The target is 6-carboxy-5,6,7,8-tetrahydropterin synthase, from bacteria.

Target sequence: MDVTKTYEFSAAHRLHAPGLDDAENLRVFGKCNNPAGHGHNYVLEVTVRGPLSVSGEVLPLAELDRIVNAEVVDRWDHRNLNEDLDEFRGVNPTAEEIARVAWGRIAPGVSAASGDAVLHRVKLRETARNHVEYFGEESS

Starting nanobody, numbered sequentially along the chain: QVQLVESGGGLVRTGGSLRLSCAASGSTSNIYYWKWYRQAPGLQREWIATITSTGQERYASSVEGRFTGSRENEETVYLYLNNLEPEDTAVYYCEVGFRRRGRSYWGQGTQVTVSS

This is the structural model for those sequences.
């Protein structure tokens, strides 16, 4: 059984690769390379997968909300991802990397709060035309 | 790098007891939870216990009252298996998870066999 909840937050970021010169960064990232940063209203979908408990829930939704709000939404809202948050230090905060970092912060909490429910998917919408889905790191 | 080693499995008669051990080594800072699972031949893996770094414990109904987790230190947990039944025969696995890491780590498992 899959259960999905949707969350929103606003954050600023800059896309910049230190291994590229300024002209190449501007060519590759365009407007997202603006040194002053650029903001988005992100939509975050969080899917948990597991069997139904005796209460008929995969995971209590209040528990999922507590985890997601504490680890991501309340922490990142109205922040500059590059400047204000240690988890993005040394990370180019593309939609892909933002989704990966969100997973790393949420997945342990879901696992700790549940018996056999797990985080299944993080989907992050950055614009009407740009979203990513992440299903976790592959096992070796 | 994190390595997990389960141990303590073996052959035991119905009504007997075993103590399983899960030891983590390597980059073990910020461990958040340990979980125990088991898998009998031909069946899906079953969650049986969770122990958190904050001392919370959860057990599956199939083992509650018979199995008890205990934390020896920051890197080692035990699972005490009491009043064992043939249905408890399985390979037992430990999983460890970390704050701020999306990946968890698993041991290779330890066999528990309960004879009638």
């Amino acid at each position: 059984m899959d259960v999905t909840k949707t969350y929103e937050f606003s954050a600023a970021h800059r896309l910049h690769a230190p291994g590229l010169d300024d002209a190449e960064n501007l060519r590759v990232f365009g407007k997202c390379n603006n040194p002053a940063g650029h903001g988005h209203n992100y939509v975050l979908e969080v899917t948990v997968r597991g069997p139904l408990s005796v209460s008929g829930e995969v995971l209590p939704l209040a528990e999922l909300d507590r985890i997601v709000n504490a680890e991501v939404v309340d922490r990142w809202d109205h922040r500059n991802l590059n400047e204000d948050l240690d988890e993005f230090r040394g990370v180019n905060p593309t939609a892909e990397e933002i989704a990966r970092v969100a997973w790393g912060r949420i997945a342990p909490g879901v696992s700790a709060a549940s018996g056999d429910a797990v985080l299944h998917r993080v989907k992050l919408r950055e614009t009407a035309r740009n979203h990513v889905e992440y299903f976790g790191e592959e096992s070796s | 790098q994190v390595q997990l080693v389960e141990s303590g499995g073996g052959l035991v008669r119905t009504g007997g007891s075993l103590r399983l051990s899960c030891a983590a080594s390597g980059s073990t800072s910020n461990i958040y939870y340990w979980k125990w699972y088991r898998q009998a031949p031909g069946l899906q893996r079953e969650w049986i216990a969770t122990i958190t770094s904050t001392g919370q414990e959860r057990y599956a109904s199939s083992v509650e009252g018979r199995f008890t987790g205990s934390r020896e230190n920051e890197e080692t947990v035990y699972l005490y298996l009491n009043n064992l039944e043939p249905e408890d025969t399985a390979v037992y696995y430990c999983e460890v998870g970390f704050r701020r890491r999306g990946r968890s780590y698993w041991g290779q498992g330890t066999q528990v066999t309960v004879s009638s």

Every structure here, and every gain, loss or tie in binding, came from computation rather than measurement.

We begin with Y33S and R58S. The binder's Y33, in CDR1, rested against P108, S111 and A112 on a target helix, while R58, in CDR2, hydrogen-bonded to the backbone of target A113. The predicted call on this mutant: far worse. No reliable binding arrangement emerged. Serine is much shorter than either original residue, so both contacts may have fallen out of reach. The starting design remained the parent sequence.

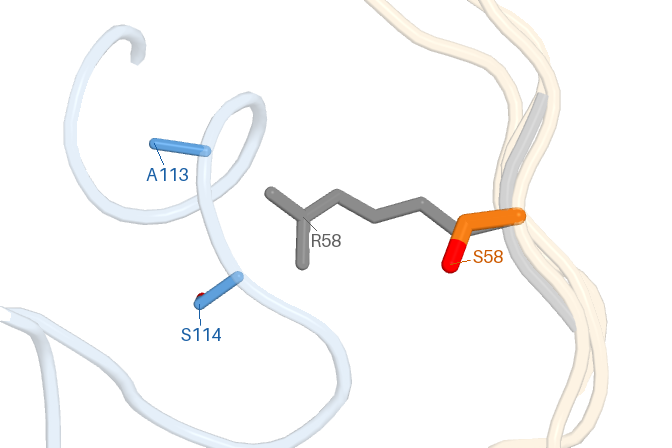
R58S overlaid on the parent's pose near target A113 and S114, with the old side chain gray, the new one orange and target residues blue. Dashes in these pictures mark polar contacts in a single prediction; a bond that most other predictions lack is treated as absent in the text.

Next came Y32W, Y33M and G102R. The two tyrosines shared the target's P108 and A112, and G102, in CDR3, just grazed target W103, G104 and A107. The computed binding outlook was strongly negative, and the nanobody found no convincing place to sit. Reshaping both aromatic side chains could have spoiled their fit against the helix, and arginine may have been too large for glycine's spot.

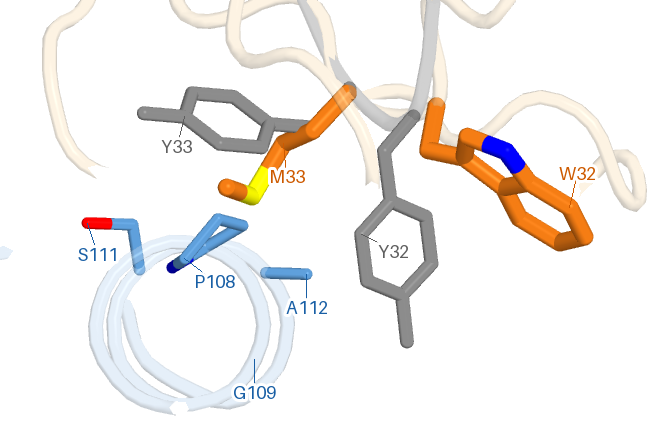
Y32W and Y33M overlaid on the parent's pose, with target P108, G109, S111 and A112.

Then we had Y33T, R100Q and R101W. Y33 lay along the helix, and the two CDR3 arginines brushed the target's G104 and P108. When these went into the binder, predicted affinity fell steeply, with no trustworthy complex to inspect. Threonine covers far less surface than tyrosine, which offers one explanation, though the CDR3 changes could also have contributed.

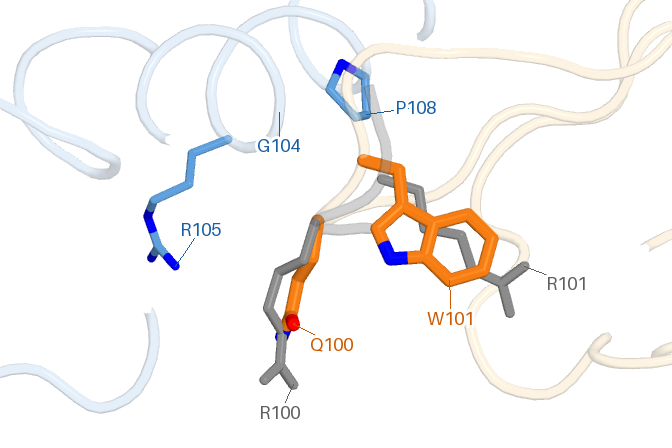
R100Q and R101W overlaid on the parent's pose, with target G104, R105 and P108.

Now consider Y33F with R58P, at the tyrosine facing target P108, S111 and A112 and the arginine bonded to target A113. These changes badly hurt predicted binding and left the docking uncertain. Phenylalanine kept the ring, so a ring alone could not save this mutant. Perhaps the tyrosine hydroxyl mattered, or perhaps proline, which donates no hydrogen bond and restricts the backbone, distorted CDR2.

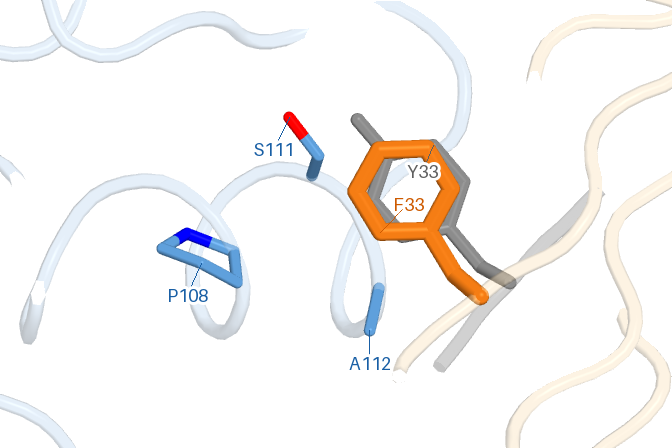
Y33F beside target P108, S111 and A112.

Another mutant combined Y33E, T50I, G102S and R103K. Apart from Y33 on the helix, the old contacts were faint: T50 with target A112, S114 and G115, G102 around target W103, and R103 with target E137 and S140. The call from the calculation was far worse, without a settled pose. Glutamate seems a poor partner for nonpolar proline and alanine, but four changes left the cause open.

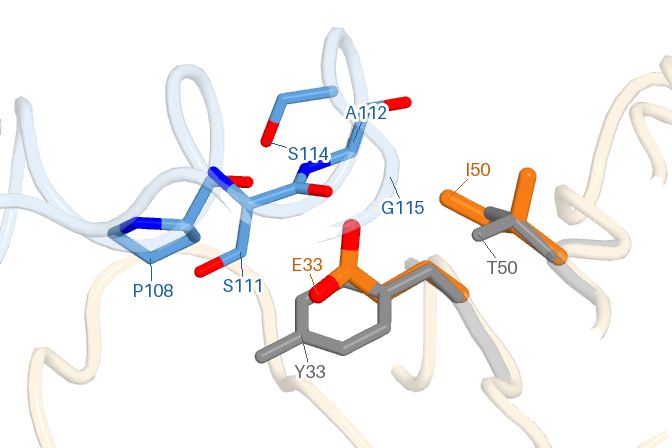
Y33E and T50I overlaid on the parent's pose, with target P108, S111, A112, S114 and G115.

Take Y32S, K35H, T52G and R99K. The binder's K35 hydrogen-bonded to the backbone of target S111, S114 and G115. Y32 leaned on target P108 and A112, which R99 and T52, respectively, only skimmed. The predicted outlook was very poor, and no dependable complex formed. Lysine's flexible, charged tip suits the backbone carbonyls exposed where a helix ends, and the shorter histidine plausibly could not replace it.

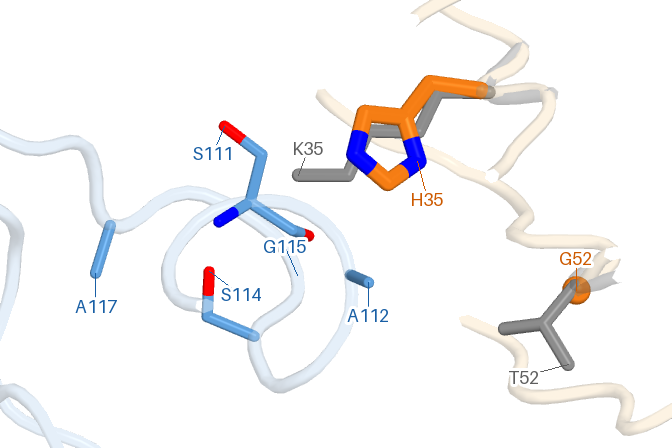
K35H and T52G overlaid on the parent's pose, with target S111, A112, S114, G115 and A117.

We move to T52I, R99M, R101T and G102K. All four old residues made only glancing contact, T52 with target A112 and the others along the helix from target W103 to P108. With these in place, computed affinity dropped sharply and the pose became unreliable. Light contact evidently did not guarantee freedom to change. One possibility is that the CDR3 loop needed glycine's small size or flexibility.

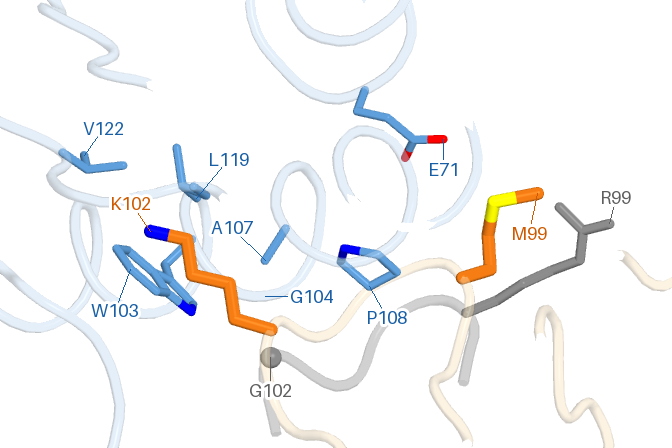
G102K and R99M overlaid on the parent's pose, with target E71, W103, G104, A107, P108, L119 and V122.

The next pair was R58K and R100H. R58 held its hydrogen bond to target A113, while the binder's R100 sat loosely by target G104, R105 and P108. The changes helped predicted binding. K58 kept the bond to A113. H100 hydrogen-bonded to target E71 and R105, lay against R105, and made a backbone-to-backbone bond with target G104, as did the binder's R101. A compact, largely neutral histidine probably suited the target's arginine better than another positive charge did, although it was not tested alone. This mutant became the parent sequence.

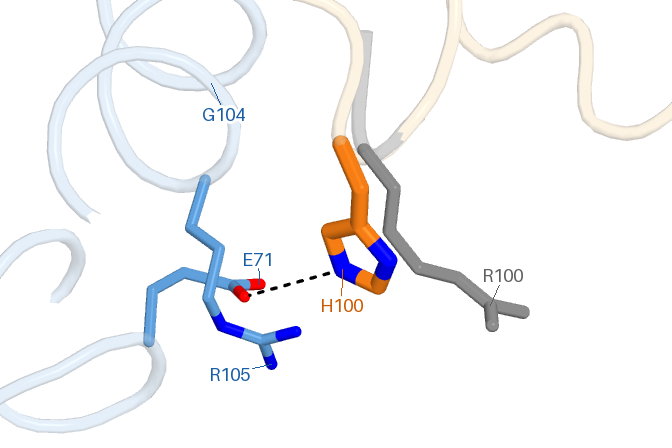
R100H with target E71, G104 and R105.

On that background came F98L and G102M. The binder's F98 grazed target P108, and the backbone of G102 now hydrogen-bonded to target W103. The modelled call: far worse, with no credible pose. A glycine lying close enough to bond through its backbone may leave no room for a side chain, which made methionine the likelier culprit.

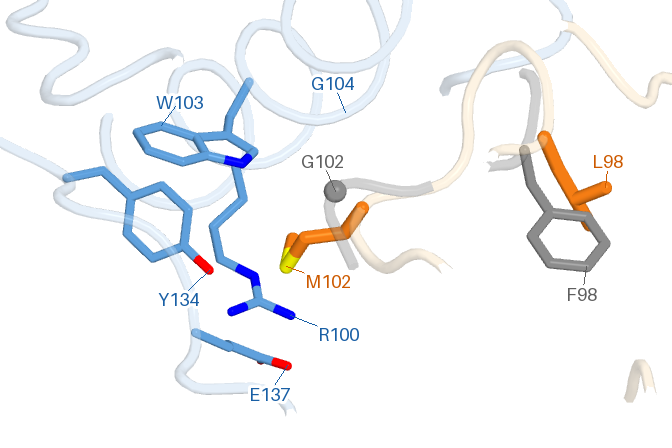
G102M and F98L with target R100, W103, G104, Y134 and E137.

Then came Y32V, F98L and R101Q. Y32 rested on target P108 and A112, F98 brushed P108, and R101 paired its backbone with target G104. The computed outlook was positive. V32 touched its partners more lightly, L98 still brushed P108, and Q101 preserved the backbone bond. Elsewhere, the binder's W47 gained contact with target D116, T52 settled against target A112, and T50 bonded to the backbone of target S114, which K35 released. Smaller side chains may have let the nanobody reseat itself. All three changes entered the parent sequence, and leucine's acceptance here pointed back to G102M as the previous mutant's problem.

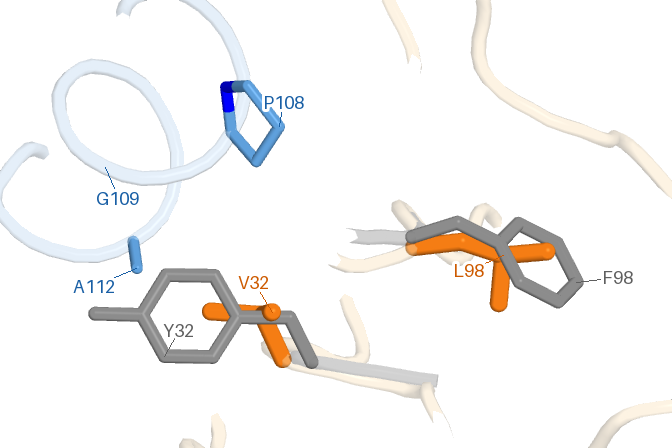
Y32V and F98L with target P108, G109 and A112.

Next were Y33S, Q101W, G102D and R103Y. Y33 covered the helix, the backbones of Q101 and G102 bonded to target G104 and W103, and R103 hydrogen-bonded to target S140. Putting these into the binder sent predicted affinity far down, and no clear pose remained. Three consecutive changes could have disrupted the CDR3 backbone bonds, on top of losing the tyrosine's surface.

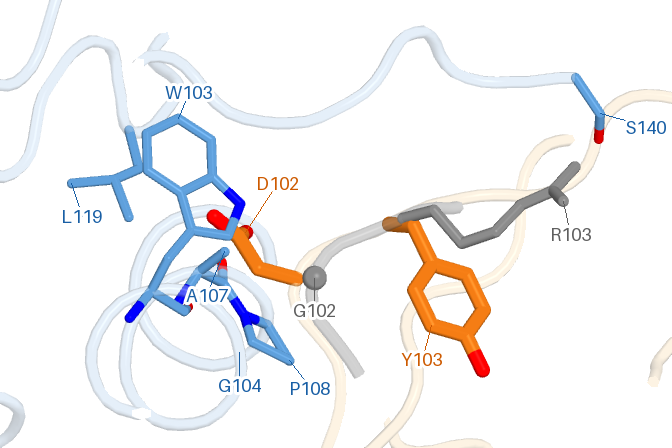
R103Y and G102D overlaid on the parent's pose, with target W103, G104, A107, P108, L119 and S140.

Turning to CDR2, we had T52G and E57I. T52 sat against target A112, and E57 had no lasting contact with the target. These changes were about neutral for predicted binding. Neither new residue touched the target consistently, suggesting that the threonine's contact was dispensable. The parent sequence stayed as it was.

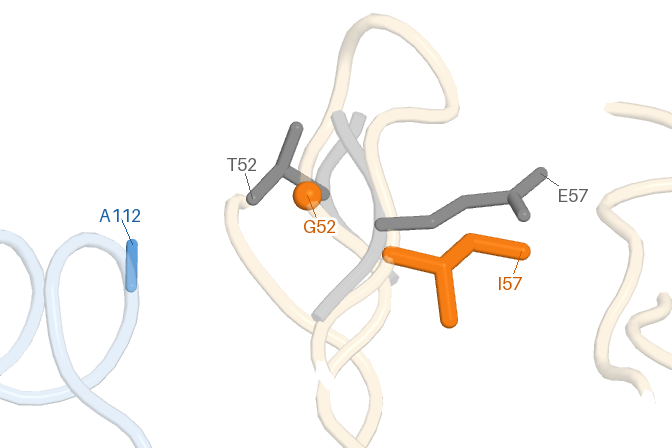
T52G and E57I with target A112.

The same pair, T52G and E57I, then appeared with T54D and Y105W. T52 again started against target A112, T54 and E57 had no steady partners, and the binder's Y105 skimmed target S140. The predicted call was better. G52 grazed A112, D54 and I57 made no lasting contacts, and W105 still only skimmed S140. K58 even lost its bond to target A113. Comparison with the previous mutant implicated T54D, Y105W or both, at least in this combination, but the contacts did not explain the gain. All four changes joined the parent sequence.

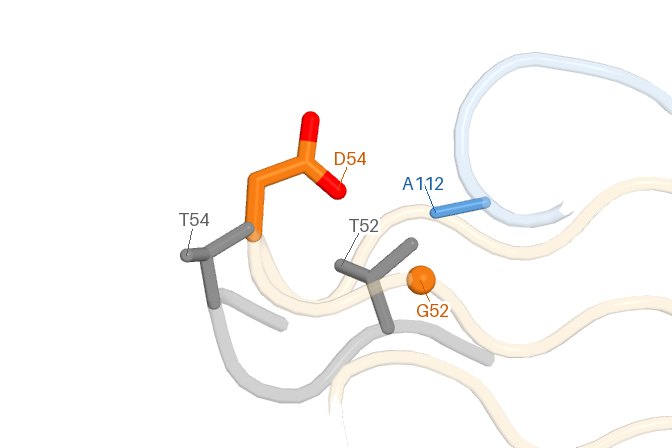
T52G and T54D with target A112.

Now take Y33Q, K35N and L98A. Y33 lay on the helix, K35 bonded to the backbone of target S111 and G115, and L98 lightly met target P108. The modelled outlook was strongly negative, with no well-defined complex. Asparagine lacks lysine's reach and charge, and glutamine lacks tyrosine's flat face, so two neighboring anchors may have weakened together.

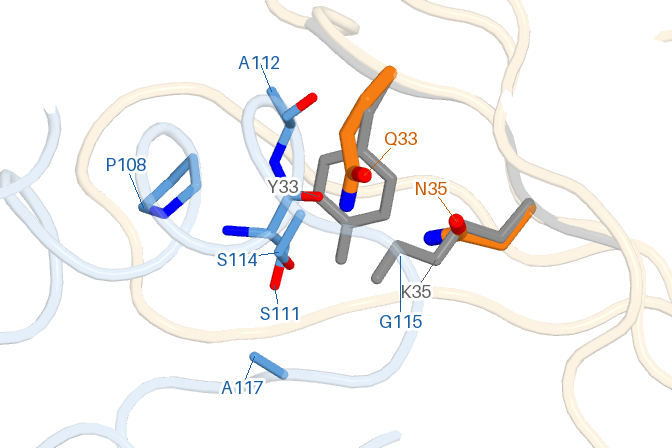
Y33Q and K35N overlaid on the parent's pose, with target P108, S111, A112, S114, G115 and A117.

Another pair was T50Y and G102A. The binder's T50 hydrogen-bonded to the backbone of target S114, and G102 bonded to target W103. With these installed, predicted affinity plunged and the docking was doubtful. Tyrosine could have crowded the target loop that threonine fitted against, or even alanine's methyl group could have been too much at position 102.

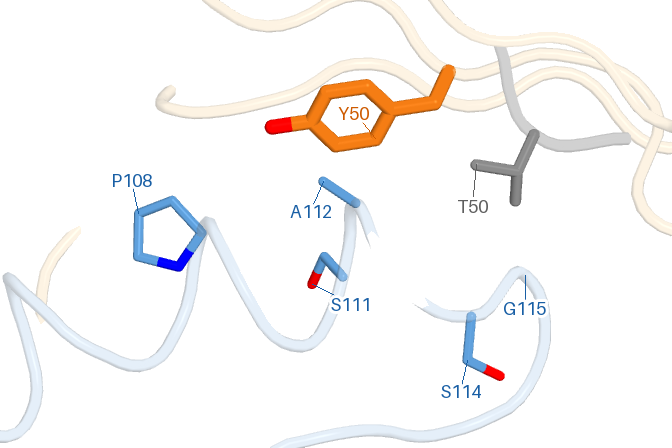
T50Y with target P108, S111, A112, S114 and G115.

Then we had Y33Q with Q101Y. Y33 contacted target P108, S111 and A112, and Q101 shared a backbone bond with target G104. The changes greatly hurt computed binding, leaving no persuasive pose. Both arginine and glutamine had supported that backbone bond, so suspicion fell first on the lost ring at 33, though a bulky aromatic at 101 might also have interfered.

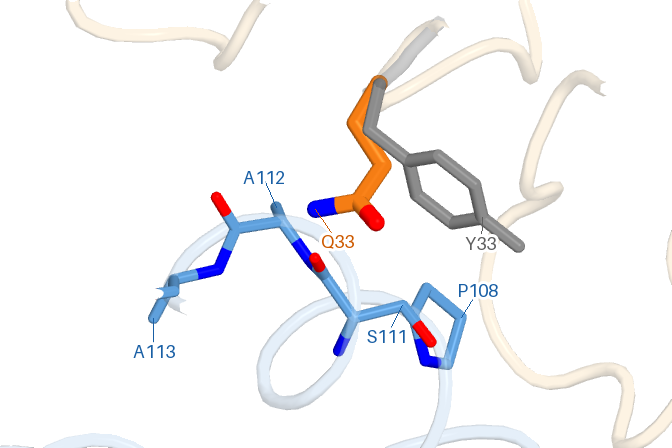
Y33Q overlaid on the parent's pose, with target P108, S111, A112 and A113.

Consider Y33S, H100N and R103T. Y33 rested on the helix, H100 bonded to target E71 and lay against target R105, and R103 leaned on target S140. The computed call was far worse, and the nanobody could not be placed reliably. Shrinking all three side chains probably removed support at several points at once.

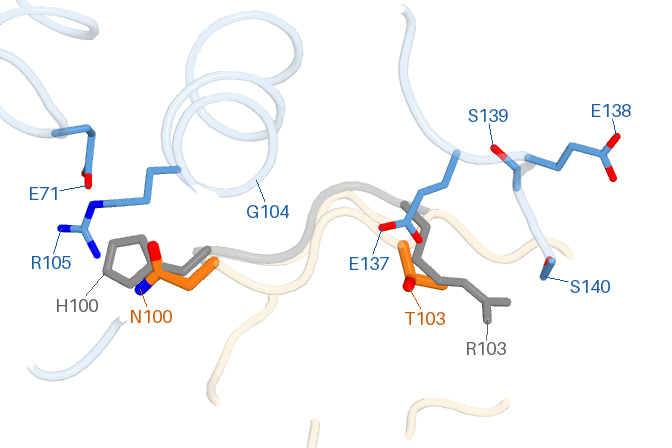
H100N and R103T overlaid on the parent's pose, with target E71, G104, R105, E137, E138, S139 and S140.

The best design overall was therefore the parent sequence carrying Y32V, T52G, T54D, E57I, R58K, F98L, R100H, R101Q and Y105W. It was predicted to bind far better than the start, with a confidently modelled interface.

Final sequence: QVQLVESGGGLVRTGGSLRLSCAASGSTSNIVYWKWYRQAPGLQREWIATIGSDGQIKYASSVEGRFTGSRENEETVYLYLNNLEPEDTAVYYCEVGLRHQGRSWWGQGTQVTVSS

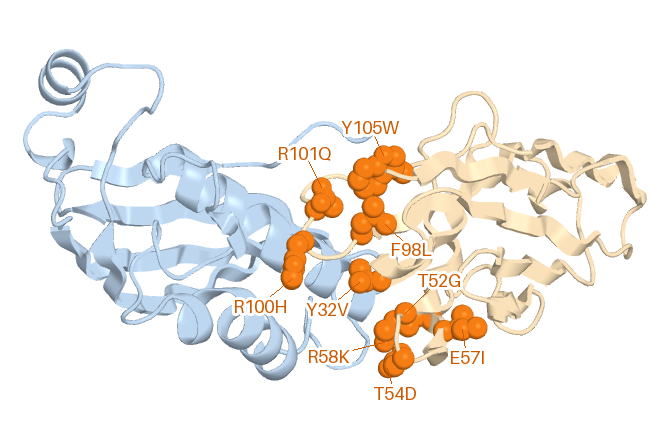
The final complex, with the target pale blue, the binder pale orange and side chains that differ from the start as orange spheres.

So what does this target want? The predictions favored a binder that covers the helix at target P108, S111 and A112 with tyrosine at 33, flanked by a residue at 32 that can be as small as valine. Where that helix runs into a loop, they favored hydrogen bonds to the target's backbone: K35 to S111 and G115, W47 to G115, and the small, polar T50 to S114. The binder's W47 also rested on target G115 and D116, and its K58 on target S114.

In CDR3, the predictions favored histidine at 100, bonding to target E71 and lying against target R105. They also favored a close backbone approach, with Q101 bonded to target G104 and G102 to target W103. The binder's R103 and S104 engaged the target's tail at S140 and S139, respectively. Positions 52 and 57 were more forgiving.

The changes to avoid, by these predictions, were replacing Y33, shortening K35, enlarging T50 or giving G102 any side chain. Every mutant that did so fared far worse, although each carried other changes too, so the individual blame remains an inference.